# Nanobody recognition of a cupin type-2 domain-containing protein

The target is a cupin type-2 domain-containing protein.

Target sequence: MGDTSVKKVESRHSPKGEMGQKYLASGVRLSMRLWEDEPPGEAAPATTRDYETVGFVLKGRAELHLEGQVILLNPGDSWLVPRGSSHTYKVLETFSAVEATSPPAAVHGRDEGKDAKKSQPAKA

Starting nanobody, numbered sequentially along the chain: EVQLVESGGGLVQAGGSLRLSCAASGFTVSSANSYWYRQAPGKEREWVAAILKGGTTNYADSVKGRFTISRDNSKNTVYLQMNSLKPEDTAVYYCNVRLDAGGDFGKKYWGQGTQVTVSS

All structures and effects on binding described here come from computational prediction, not from experiment.

## Phe105Leu

Phe105Leu, in the binder's CDR3, ranks lower than the starting design, which serves as the first reference. The phenylalanine rests against target Trp35, Glu38, Tyr89, Val91 and Phe95, a largely aromatic and nonpolar patch. With leucine, the binder cannot be placed reliably, suggesting that hydrophobicity alone does not replace a broad, flat ring.

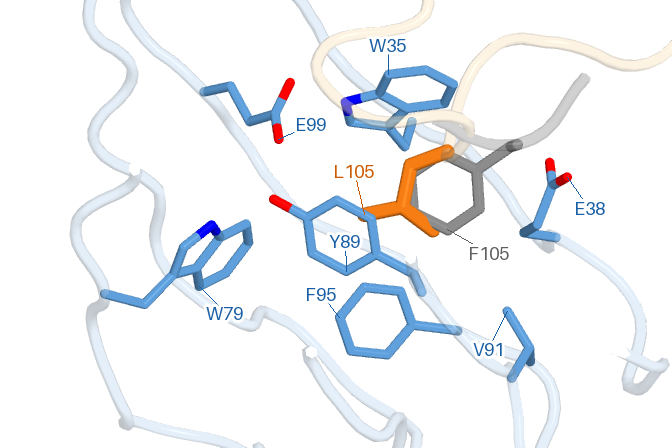
Phe105Leu near target Trp35, Tyr89 and Phe95, with the old side chain gray, the new one orange and target residues blue. Only one of the repeated predictions is pictured each time, with dashes for its possible hydrogen bonds; some don't hold up in repeat predictions, and the text doesn't count them.

## Gly103Arg

Predicted affinity falls with Gly103Arg, also in CDR3. The glycine only grazes target Met19, Pro45, Thr47 and Arg49, and the variant's position on the target is uncertain. A long side chain may be hard to accommodate here, or the loop may need glycine's backbone freedom.

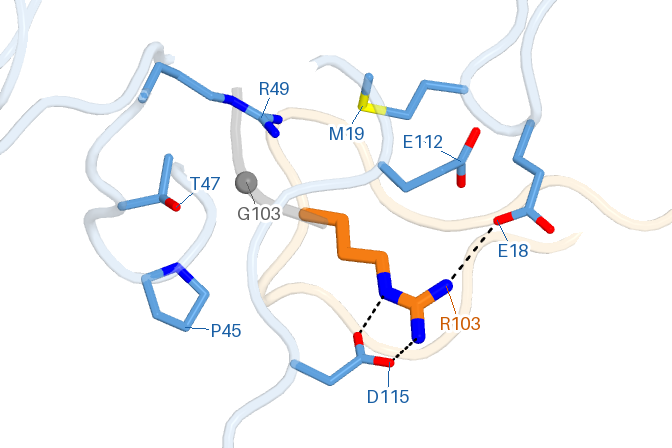
Gly103Arg with target Met19, Pro45, Thr47 and Arg49.

## Gly103Ala

Gly103Ala is inferior by the score. Adding just a methyl group beside the same target residues again leaves the binding mode unresolved. Alanine is small and neutral, so the loss seems to come from giving up glycine itself.

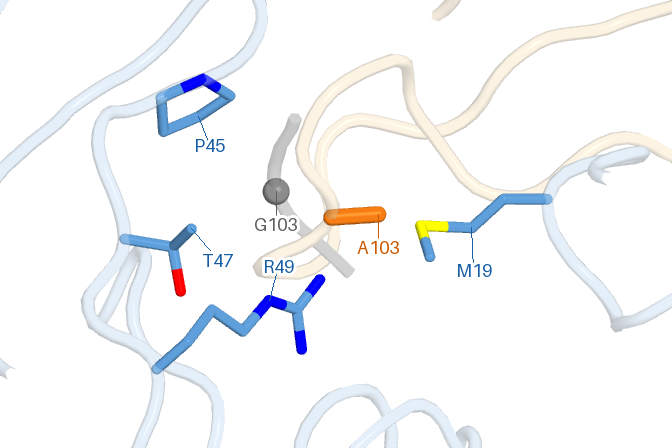
Gly103Ala with target Met19, Pro45, Thr47 and Arg49.

## Phe105Gln

Phe105Gln is predicted to bind far worse. A flexible, polar amide replaces the ring lying against target Trp35 and Tyr89, and no dependable complex emerges. Burying an amide in such surroundings probably costs hydration while returning little packing.

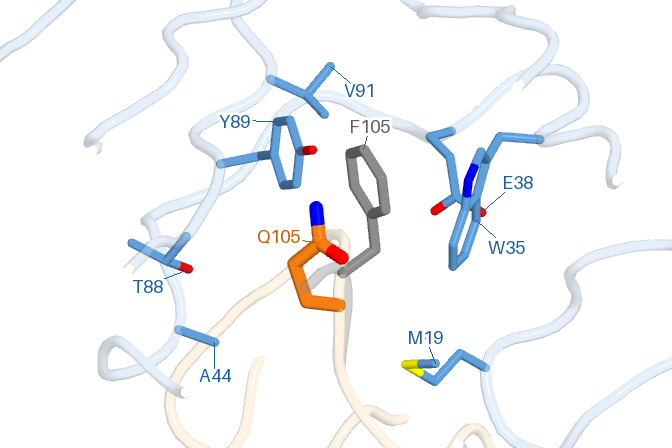
Phe105Gln, overlaid on the earlier design's pose, with target Trp35, Glu38, Tyr89 and Val91.

## Tyr35Phe

Tyr35Phe, in the binder's CDR1, is predicted to be damaging. The tyrosine lies against target Pro39, and removing only its hydroxyl makes the docking uncertain. That group may matter, although the reference's contacts do not show why.

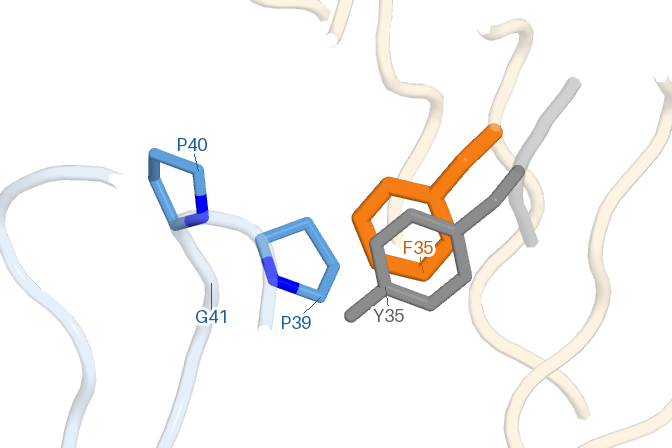
Tyr35Phe beside target Pro39, Pro40 and Gly41.

## Phe105Thr

Phe105Thr ranks below the reference and yields no trustworthy binding geometry. Short, branched threonine presumably cannot cover the target surface between Trp35 and Phe95 as the ring does.

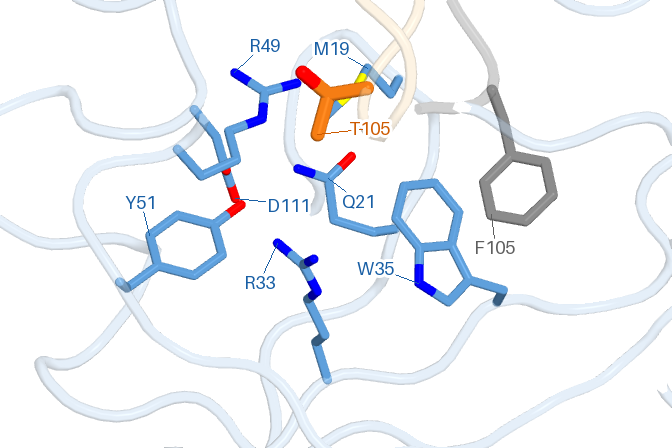
Phe105Thr, overlaid on the earlier design's pose, with target Met19, Arg33, Trp35 and Arg49.

## Asp104Glu

Predicted affinity rises sharply with Asp104Glu in CDR3, and this variant becomes the reference. The aspartate forms salt bridges with target Arg33 and Arg49 and lies against Met19, Trp35 and Tyr89. Glutamate keeps the Arg49 bridge, the Tyr89 contact and the hydrogen bonds to target His87 and Thr88. It leaves Arg33, Met19 and Trp35, settling instead against Thr47, His87 and Thr88.

Its neighbors adjust. Binder Asp100 reaches target Ala44, binder Phe105 trades Val91 and Phe95 for Met19, and binder Gly102 loses its backbone hydrogen bond to Arg49. The extra methylene plausibly lets the carboxylate meet its partners with the loop better seated, a fit that outweighs the lost salt bridge.

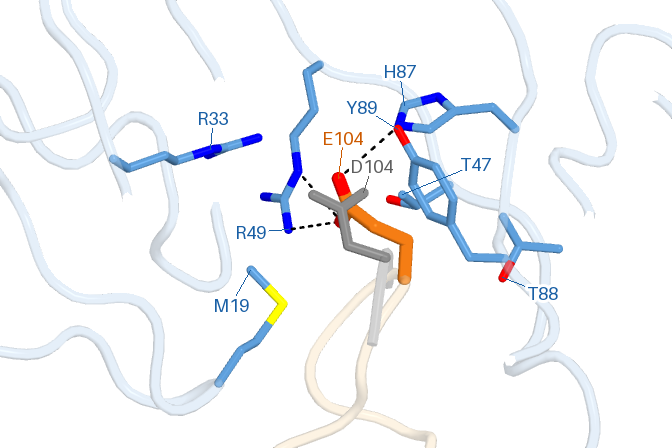
Asp104Glu with target Arg33, Thr47, Arg49, His87, Thr88 and Tyr89.

## Leu52Tyr

Leu52Tyr, in CDR2, is superior by the score and is carried forward. Leucine touches only target Gly41, whereas tyrosine spreads along Pro40, Gly41 and Glu42 and hydrogen-bonds to the Pro40 backbone. Proline and glycine leave this loop's main chain accessible, which likely suits a flat ring with a polar tip. Elsewhere, binder Trp47 gains a hydrogen bond to target Thr94, while binder Glu104 loses its backbone bond to Thr88.

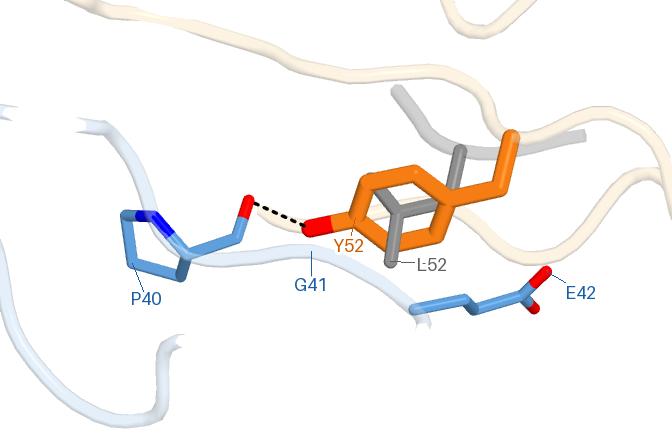
Leu52Tyr against target Pro40, Gly41 and Glu42.

## Gly103Ala with Glu104 and Tyr52

On the updated reference, Gly103Ala is predicted to be severely damaging. Glycine skims target Met19, Ala44 and Arg49, while alanine presses on Met19. Binder Phe105 shifts from Met19 to Val91, and binder Lys108 picks up target Gly20. Binder Glu104 stops packing against Thr88, and the bond between binder Trp47 and target Thr94 disappears. The methyl group appears to make its contact at the cost of displacing better-placed residues.

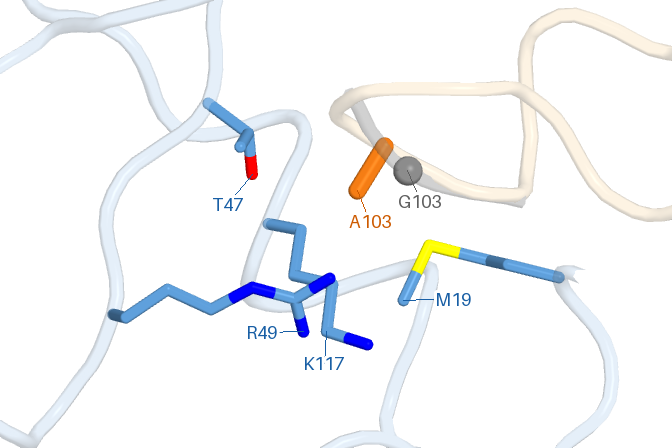
Gly103Ala with target Met19, Thr47 and Arg49.

## Gly102Asp

Gly102Asp, in CDR3, is predicted to bind worse. The glycine makes only glancing contact with target Met19 and Arg49. Aspartate hydrogen-bonds to Arg49 through the backbone but forms no salt bridge. Binder Gly103 gains a main-chain bond to target Pro45, yet binder Asp100 loses Ala44 and Pro45, and binder Glu104 moves from Thr47 toward Met19 and Trp35. The new hydrogen bonds apparently do not repay the disturbed packing.

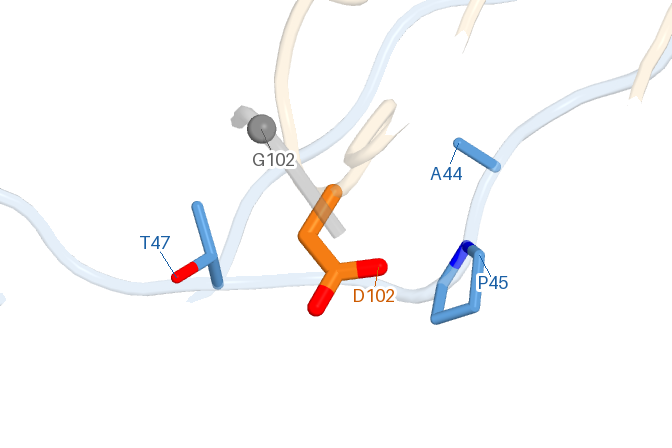
Gly102Asp, with the old binder overlaid on the new pose, near target Ala44, Pro45 and Thr47.

## Asn33Leu

Asn33Leu, in CDR1, is predicted to be advantageous and joins the reference. Asparagine has no persistent contact with the target, whereas leucine lies against Gly41 and Glu42, on the loop that binder Tyr52 already covers. The gain probably comes from adding nonpolar packing while leaving the other contacts intact.

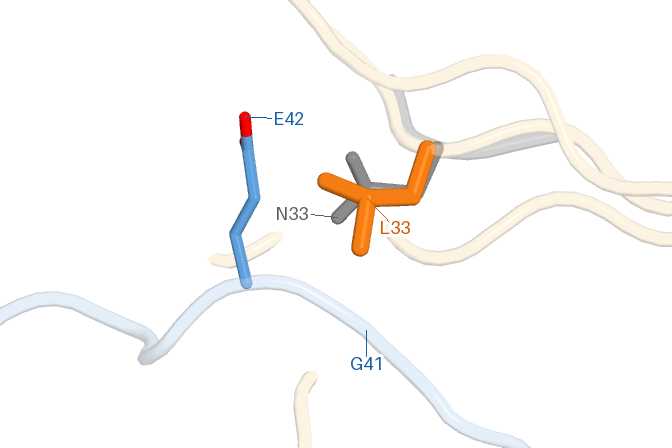
Asn33Leu beside target Gly41 and Glu42.

## Phe105Arg

Predicted affinity falls steeply with Phe105Arg. Arginine keeps the ring's contacts with target Met19 and Trp35 but loses Glu38 and Tyr89. It forms a salt bridge with target Glu99, at the price of bringing positive charge close to target Arg33.

Binder Glu104 gains links to target Met19, Arg33 and Thr88 but drops its His87 hydrogen bond. Binder Asp100 leaves Ala44, and binder Lys108 loses its bond to the Met19 backbone. Repulsion may contribute, but the missing aromatic ring is the explanation shared by every substitution tried here.

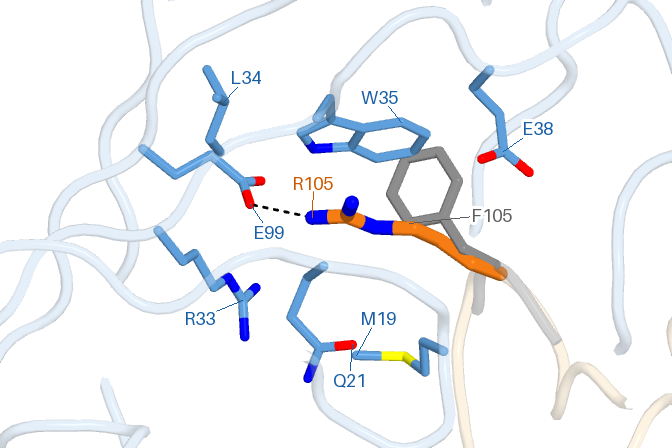
Phe105Arg with target Met19, Arg33, Trp35, Glu38 and Glu99.

## Lys107Leu

Lys107Leu, in CDR3, is predicted to be tolerated without benefit, so lysine stays. Leucine still touches target Glu18 but cannot form lysine's salt bridge with it. That ion pair seems to contribute little, as is common where water competes for the charges.

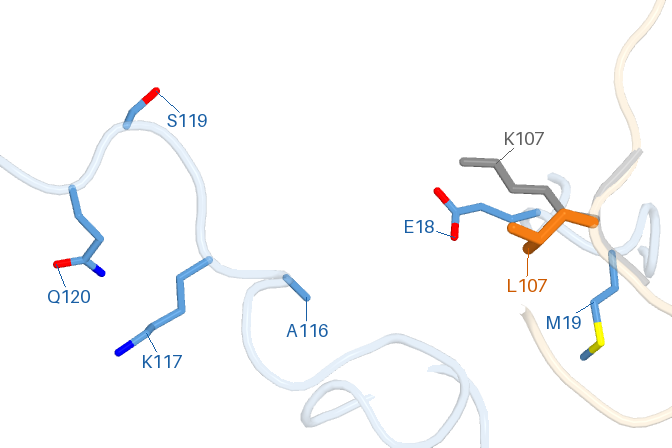
Lys107Leu near target Glu18 and Met19.

## Tyr109Ile

Tyr109Ile, at the end of CDR3, ranks about level with the reference and is not retained. Neither side chain holds a lasting contact with the target, which probably explains why the ring is dispensable.

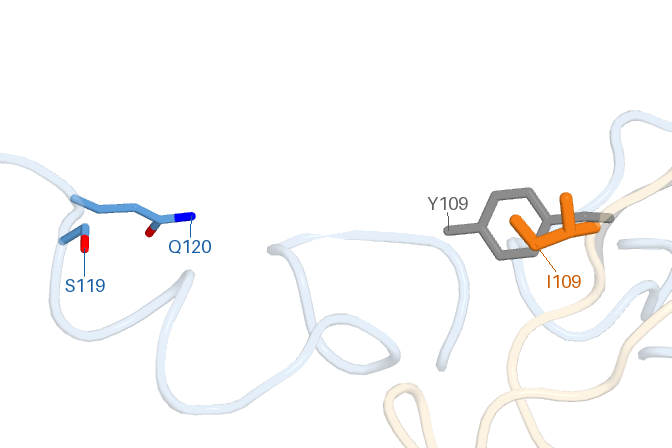
Tyr109Ile with target Ser119 and Gln120.

## Tyr109Phe

Tyr109Phe leaves predicted affinity essentially unchanged, and the reference stands. Phenylalanine, like tyrosine, does not steadily engage the target, so the hydroxyl appears to play no part in recognition.

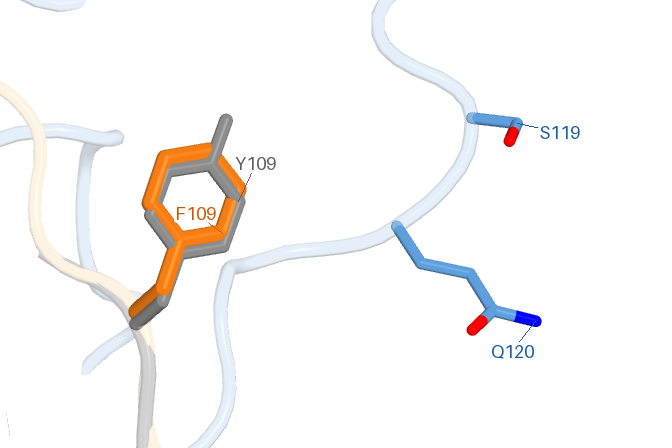
Tyr109Phe with target Ser119 and Gln120.

## The resulting design

The best design combines Asp104Glu, Leu52Tyr and Asn33Leu. It is predicted to bind far better than the starting nanobody, and its interface is modelled with confidence.

Final sequence: EVQLVESGGGLVQAGGSLRLSCAASGFTVSSALSYWYRQAPGKEREWVAAIYKGGTTNYADSVKGRFTISRDNSKNTVYLQMNSLKPEDTAVYYCNVRLDAGGEFGKKYWGQGTQVTVSS

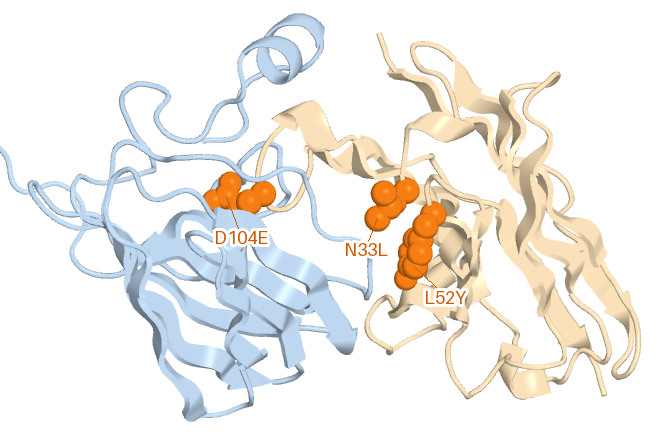
The final complex, with the target pale blue, the binder pale orange and the side chains that differ from the start as orange spheres.

## What the target asks of a binder

The predictions favor a CDR3 that presents an acid and an aromatic ring side by side. At binder position 104, the longer glutamate is preferred to aspartate, pairing with target Arg49 and His87. Position 105 favors phenylalanine against target Met19, Trp35, Glu38 and Tyr89, over the aliphatic, polar and cationic alternatives tried. Binder positions 102 and 103 are best left as glycine.

The target's Pro39 to Glu42 loop favors broad packing combined with hydrogen bonds to its backbone. Binder Leu33 and Trp47 supply packing, Arg98 supplies a hydrogen bond, and Tyr52 does both. Binder Tyr35 also bonds to the Pro40 backbone in the final model, a possible reason to keep its hydroxyl. Binder Lys108 holds target Glu18, Met19 and Glu38, though its importance is untested, while positions 107 and 109 accept the substitutions tried.

The mutations to avoid, by these predictions, are those that remove the ring at 105, add side chains to the glycines at 102 and 103, or buy a new polar contact by unseating established packing.